Shaping a minibinder for 6-carboxy-5,6,7,8-tetrahydropterin synthase

Let's begin with a histidine, on a loop of our target, 6-carboxy-5,6,7,8-tetrahydropterin synthase from Bacteroidota. It offers hydrogen bonds through both its backbone and its ring, and the 85-residue minibinder we start with uses both. Every structure and outcome here is computed, with each effect judged by comparing predicted interfaces, and nothing is measured.

Here is the target sequence: MLISKTFKWDAAHRLPKHQAKCRHLHGHTYTMTVEFEGNINDEGMVIDFGEIRKILTPYIDQLDHTTIICKDDTELLEIFQQKAWRHFLLPYDSTAENLCRYFSTLLIQNHQHFLRENGITAIGIKIYETETSCAYLHTQVEV

And here is the starting binder: GESPREEFARRFYSPEQRERFRRFQRRLAEKYPDLSPEELASRFFGWFNGIVAAFLLGEDEETLRRNARGFYERFYERYLKRELQ

The predicted pose of the binder on its target:
């Protein structure tokens, strides 16, 4: 059985190594659907949707209304550090693909006990930067 | 003098848009009386600071106007649309 929950956040970013318009700072409304594969439990659920919200909301809140900055974009980072402006630091460019990897890694590394307790065998991360453009990462949960 | 955020807003937003930002900020202060203005700005306008940083880095005016418009459209859709009905 597969269940999912959708989250949204607004953030600005740039891809400084990109030769087109993405090298300039710009914003997105991101839509992320998180998928969990597992068996239905004795309560008739895979996972309580409220528990999914509790786990993911803190991570969404770190991104929401922020500027996402790659650590190698030192020009932008220095301004934010000098002014003590809130930002979200990533060790890599904030492409949709890399954001999928970011969230998949969070769930696997930080919430492995939750996944195992609920019999989760796989997770999916789907991120839309626009209504029509998305990245999707499916990850098996190791036992 | 004028802060970088104030200078950007004066150049790239109309008086009406700036008043809508100020009204929203007052509503936030009423809703969250225990948070400082800086904490509220961090929570609700943190991505705007990215556009201001690009302005400080000398980004071209056409790109800045596009991004200012984009930020206002998302701000309007998220926070103002229901209030203006």

That histidine is the target's His65. The binder's third helix lies against it and reaches a hydrophobic patch formed by the target's Leu76, Ile79, Phe80 and Trp85, while the fourth helix supplies polar contacts. Substitutions are always in the binder, and each design is made from the best so far, which I'll call the incumbent.

We start with phenylalanine in place of Leu56 and lysine in place of Arg78. Here's the deal with this design: it is predicted to bind far worse. The model cannot place it reliably. Leu56 had rested on the target's Ile79, while Arg78 formed salt bridges with the target's Asp10 and Asp64 and hydrogen-bonded to His65. Lysine keeps the charge but lacks arginine's broad, branched tip, which may matter, though the bulkier phenylalanine could also be responsible.

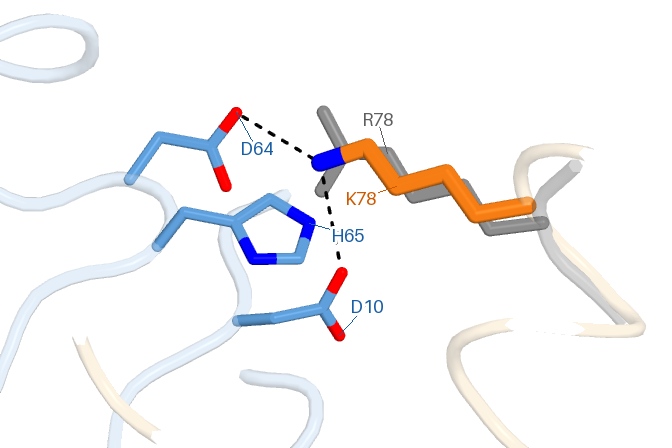
Lysine in place of Arg78 near the target's Asp10, Asp64 and His65, with the old side chain gray, the new one orange and target residues blue. Each close-up shows one of several predicted models, with close polar atoms joined by dashes; the description keeps to bonds found in a majority of the models.

Next come alanine in place of Leu57, aspartate in place of Asn67 and methionine in place of Arg74. Against the incumbent, this design likely loses on binding, and heavily. Again no dependable pose emerges. Alanine is probably too short to cover the target's Glu75, Leu76 and Ile79 as leucine did, and aspartate lacks the amide with which Asn67 bonded to the backbone of the target's Leu25. We can't separate those effects from the loss of Arg74.

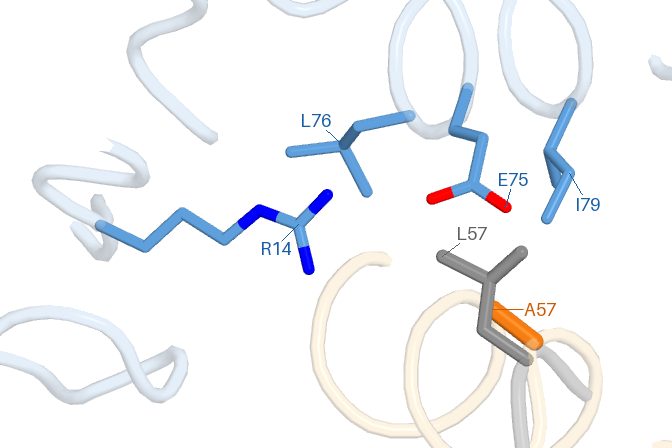
Alanine in place of Leu57, overlaid on the earlier pose beside the target's Glu75, Leu76 and Ile79.

Now take alanine in place of Pro4 and alanine in place of Asn67. The pair is predicted to make a better binder. Position 4 loses a faint touch on the target's Lys83, and position 67 gives up its hydrogen bond to the target's Leu25, while the binder's Trp47 gains contact with the target's His28. So that bond appears dispensable. Alanine suits helices, which might help, but neither substitution is tested alone. Both go forward in the new incumbent.

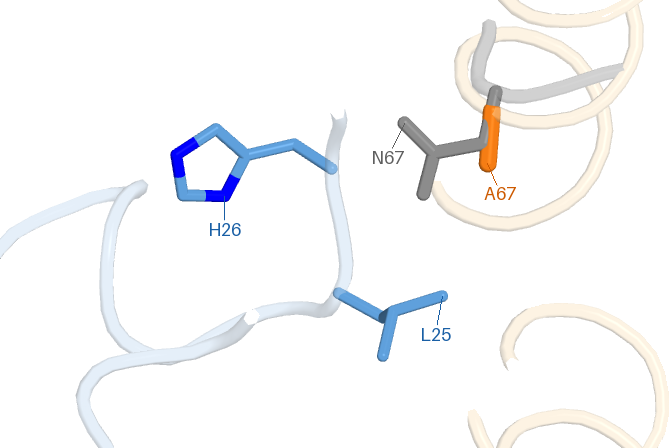
Alanine in place of Asn67, beside the target's Leu25 and His26.

With methionine in place of Leu56 and serine in place of Glu59, the modelled binder engages the target less strongly than the incumbent does. Methionine keeps the contact with the target's Ile79 and also reaches Lys83. Serine, though, no longer holds the target's His24, which glutamate both leaned on and hydrogen-bonded to. That lost reach plausibly outweighs the extra packing, and the incumbent stays.

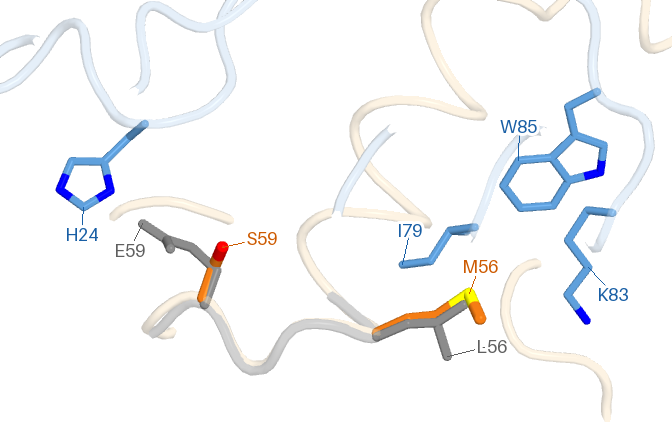
Methionine in place of Leu56 and serine in place of Glu59, with the target's His24, Ile79 and Lys83.

With tyrosine in place of Leu35, alanine in place of Gly46 and valine in place of Ala53, predicted binding weakens sharply. No trustworthy complex results. Leu35 had no lasting target contact, but Gly46 made backbone hydrogen bonds to the target's His65 and Thr67, and Ala53 sat against the target's Ile79 and Phe80. I suspect these close approaches leave little room for larger side chains.

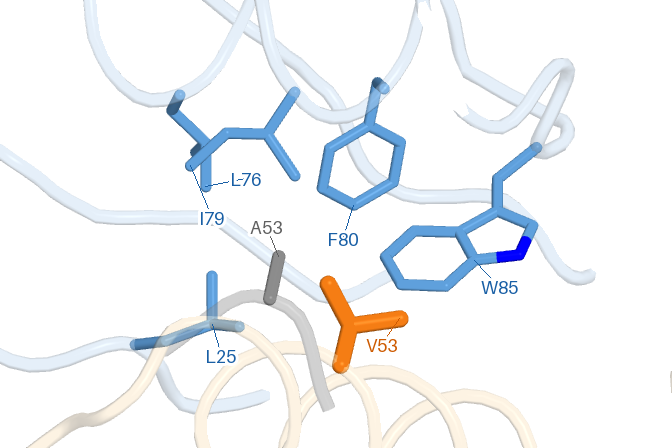
Valine in place of Ala53, among the target's Leu76, Ile79 and Phe80.

Here's the deal with glutamate in place of Ser42 and asparagine in place of Ala67: the design is expected to bind worse. Serine had nestled against the target's Arg86, whereas glutamate only grazes it, despite the opposite charge. Asn67 restores the hydrogen bond to the target's Leu25, but the binder's Trp47 slips away from the target's Asp10 and His28. Regaining a hydrogen bond does not guarantee a better interface, and we keep Ser42 and Ala67.

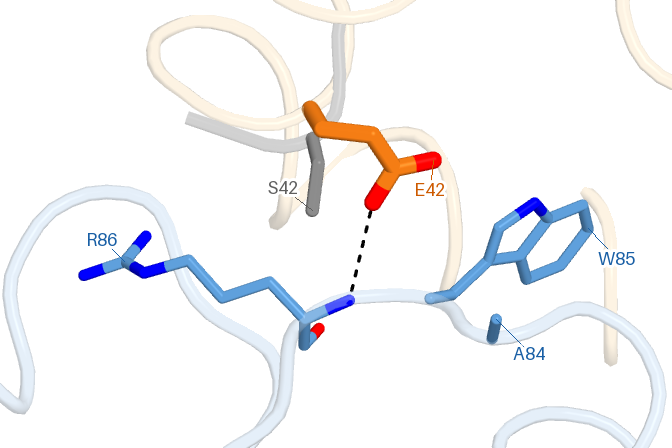
Glutamate in place of Ser42, near the target's Ala84, Trp85 and Arg86.

Against the incumbent, serine in place of Gly46 with arginine in place of Leu57 likely loses on binding by a wide margin. Serine adds hydrogen bonds to the target's Thr66 and Arg86, but the backbone bond to His65 goes, as does the one from the binder's Gly50 to the target's Thr67. Arginine gives up the target's Glu75 and Leu76 and brings its positive charge near the target's Arg14. Either a displaced helix or repulsion could explain the result.

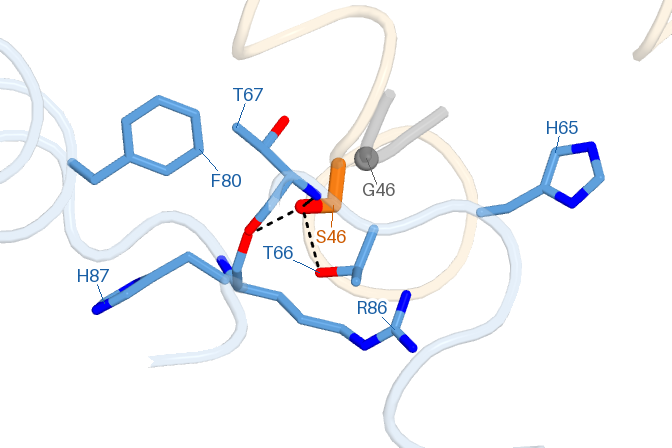
Serine in place of Gly46, with the target's His65, Thr66, Thr67 and Arg86.

Histidine in place of Phe44 with tyrosine in place of Phe45 is predicted to leave binding about unchanged. Both positions merely brush the target's His65, before and after, and the binder's Arg5 loses contact with the target's Trp85. These peripheral rings seem to tolerate some polarity, but with no gain, the incumbent stands.

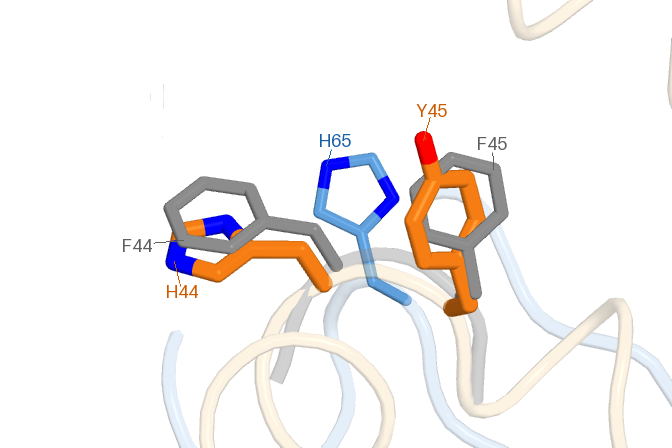
Histidine in place of Phe44 and tyrosine in place of Phe45, beside the target's His65.

Given glycine in place of Asn49, tyrosine in place of Glu59 and tyrosine in place of Arg74, the modelled binder engages the target far less strongly than the incumbent does. Its placement becomes uncertain. Asn49 had lain against the target's Phe80 and Trp85, while Glu59 and Arg74 hydrogen-bonded to the target's His24 and Thr29, respectively. Glycine removes packing surface and can loosen a helix, but any of these substitutions could contribute.

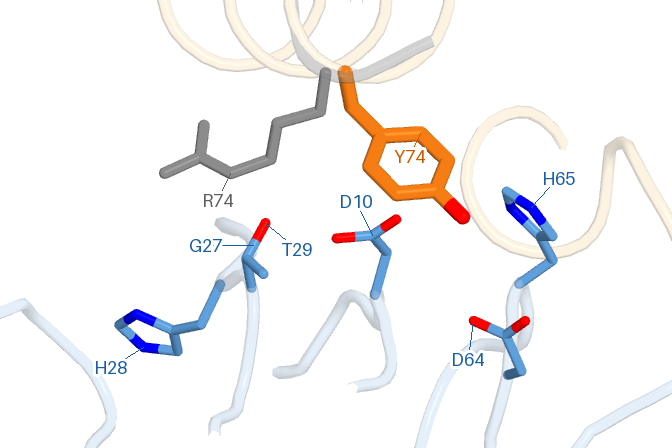
Tyrosine in place of Arg74, overlaid on the earlier pose near the target's Asp10, His28 and Thr29.

With asparagine in place of Phe44, isoleucine in place of Leu57 and glutamate in place of Arg78, predicted binding weakens. Position 44 stays peripheral, and isoleucine covers the same target residues as leucine. Glutamate, however, loses the salt bridges to the target's Asp10 and Asp64 and the contact with His65, and the binder's Arg74 lets go of the target's Thr29. A negative charge facing aspartates is the likeliest problem.

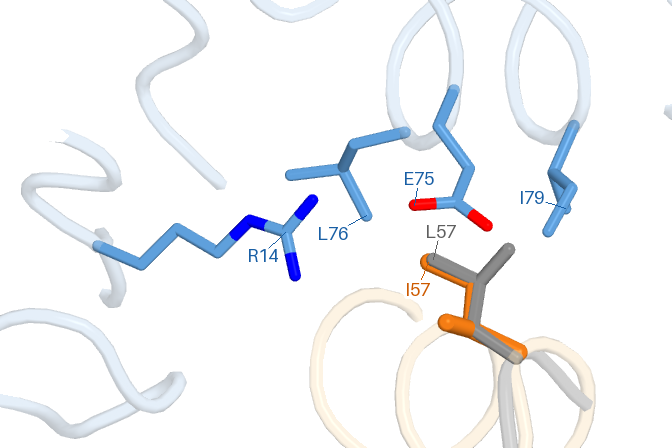
Isoleucine in place of Leu57, with the target's Glu75, Leu76 and Ile79.

Here's the deal with tyrosine in place of Phe44 and isoleucine in place of Gly46: the prediction is far worse binding. Tyrosine makes no lasting contact. Isoleucine presses on the target's His65, but the backbone bonds from binder positions 46 and 47 to that histidine disappear, along with Gly50's bond to the target's Thr67 and Glu59's to the target's His24. As with alanine and serine, a side chain here may hold the helix too far off.

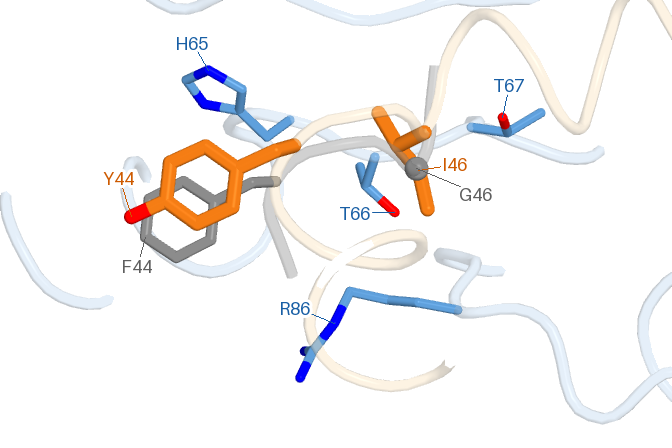
Isoleucine in place of Gly46 and tyrosine in place of Phe44, near the target's His65, Thr66 and Thr67.

Now consider leucine in place of Arg5, valine in place of Trp47 and glutamine in place of Arg74. Against the incumbent, this design likely loses badly on binding. Leucine still touches the target's Trp85, and glutamine still bonds to the target's Thr29. But where tryptophan spread across the target's Asp10, Ala11, Ala12, Gly27 and His28, valine reaches only Ala11 and His65, and the backbone bond to His65 is gone. The missing ring is the natural suspect.

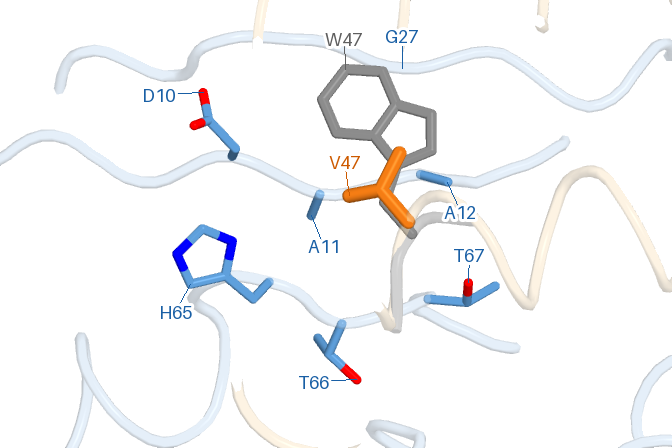
Valine in place of Trp47, with the target's Asp10, Ala11, Ala12, Gly27 and His65.

Alanine in place of Gly50 with lysine in place of Ala53 is predicted to make a much poorer binder. The model finds no convincing arrangement. Gly50 had brought its backbone up to the target's Thr67, so even a methyl group might crowd it, and lysine puts a long, charged chain where alanine met the target's hydrophobic Ile79 and Phe80.

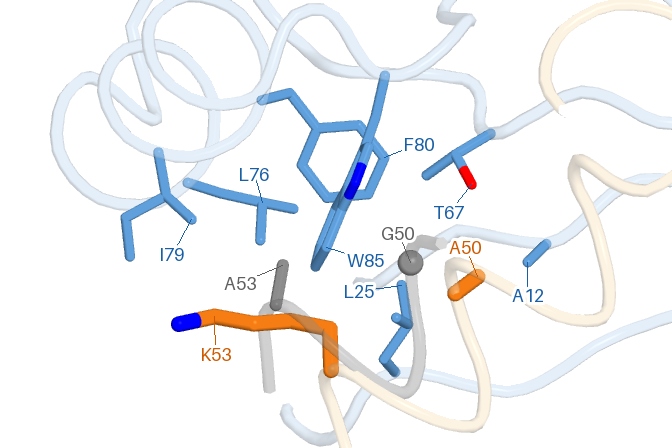
Lysine in place of Ala53 and alanine in place of Gly50, with the target's Thr67, Ile79 and Phe80.

With tyrosine in place of Asn49 and serine in place of Thr63, the modelled binder engages the target more strongly than the incumbent does. Tyrosine meets the target's Phe80 and Trp85, as asparagine did, but an aromatic ring probably suits those neighbors better. Serine stays against the target's His24 and adds a hydrogen bond to it. The binder's Glu59 trades its own bond to His24 for one to the target's Leu25 backbone and a salt bridge with the target's Arg14. We can't divide the credit, and both substitutions join the incumbent.

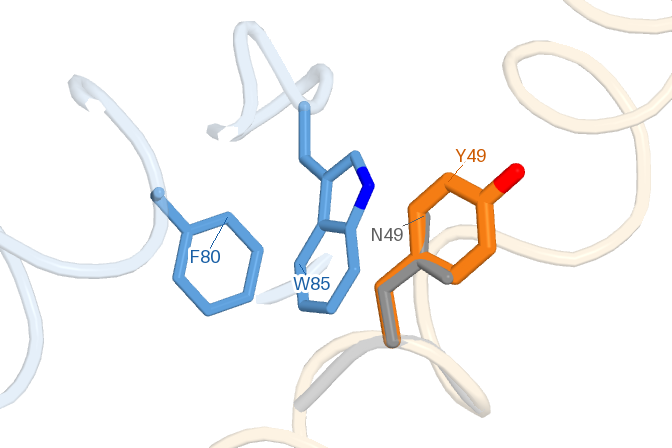
Tyrosine in place of Asn49, beside the target's Phe80 and Trp85.

With phenylalanine in place of Trp47 and proline in place of Gly50, predicted binding falls steeply. There is no reliable pose to inspect. Phenylalanine offers less surface than the tryptophan that covered the target's Ala11, Ala12 and Gly27. Proline tends to kink a helix, and here it would do so just where Gly50 bonded to the target's Thr67.

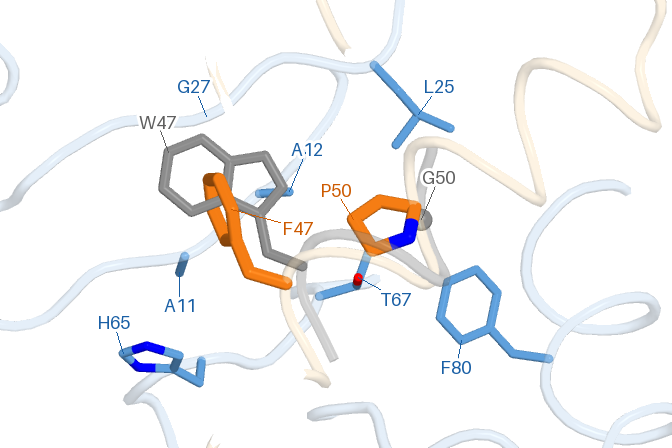
Phenylalanine in place of Trp47 and proline in place of Gly50, with the target's Ala11, Ala12, Gly27 and Thr67.

Here's the deal with tyrosine in place of Phe45 and leucine in place of Arg78: this design is expected to bind worse. Tyrosine only skims the target's His65, as in the earlier tie, so suspicion falls on leucine, which can form neither arginine's salt bridges to the target's Asp10 and Asp64 nor its hydrogen bond to His65. The binder's Gly46 also loses its bond to the target's Thr67, and small gains at Ser42 and Phe44 apparently don't compensate.

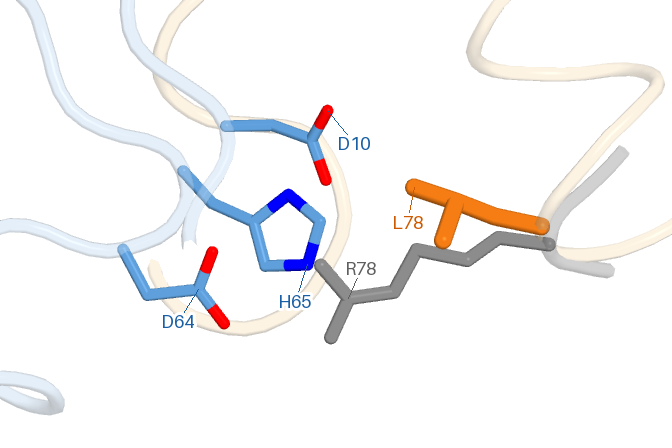
Leucine in place of Arg78, near the target's Asp10, Asp64 and His65.

Then we have glutamine in place of Arg5, arginine in place of Gly70 and aspartate in place of Glu73. Against the incumbent, this design likely wins on binding. Glutamine loosens the contact with the target's Trp85, arginine newly brushes the target's Gly27, His28 and Thr29, and position 73 still makes no lasting contact. The binder's Ser42 settles against the target's Arg86, while Trp47 loses the target's His28. These contacts don't readily explain the gain, though replacing glycine may steady the fourth helix. All three substitutions are kept.

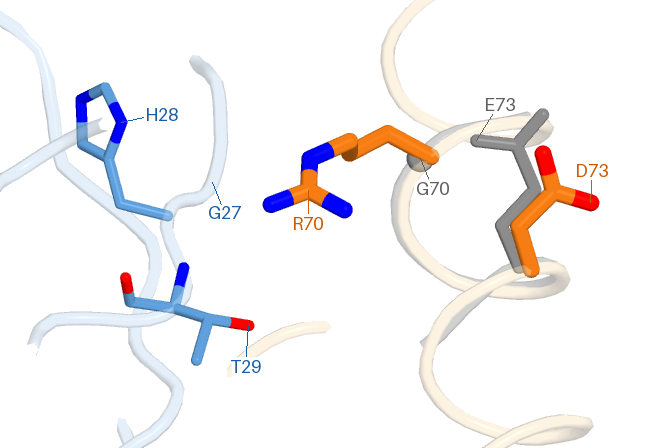
Arginine in place of Gly70 and aspartate in place of Glu73, near the target's Gly27, His28 and Thr29.

That design is the best overall, with a confidently modelled interface and predicted binding far better than at the start. It carries Ala4, Gln5, Tyr49, Ser63, Ala67, Arg70 and Asp73.

Here is its sequence: GESAQEEFARRFYSPEQRERFRRFQRRLAEKYPDLSPEELASRFFGWFYGIVAAFLLGEDEESLRRAARRFYDRFYERYLKRELQ

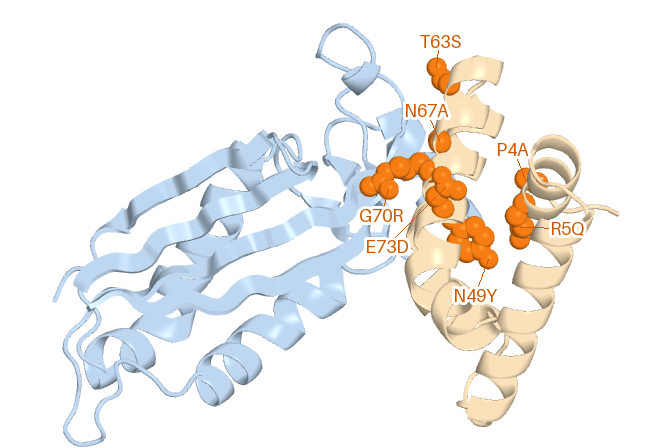
The whole final complex, with the target pale blue, the binder pale orange and side chains that differ from the start as orange spheres.

So what does this target want? Since substitutions always came in groups, the advice for each position is an inference. The predictions favor a helix lying close against the target's His65 and Thr67, with glycine at binder positions 46 and 50 and a broad tryptophan at 47 covering the target's Ala11, Ala12 and Gly27. Against the target's hydrophobic patch, they favor tyrosine at 49, a small alanine at 53 and leucine at 56 and 57.

Around that core, they favor arginine at 78 facing the target's Asp10 and Asp64, with Arg74 nearby and Tyr79 bonding to the target's His65. The binder's Glu59 and Ser63 suit the target's His24, and Ser42 suits the target's Arg86. They weigh against any side chain at 46 or 50, extra bulk at 53, a smaller residue at 47, positive charge at 57, and giving up the arginine at 78, even for lysine.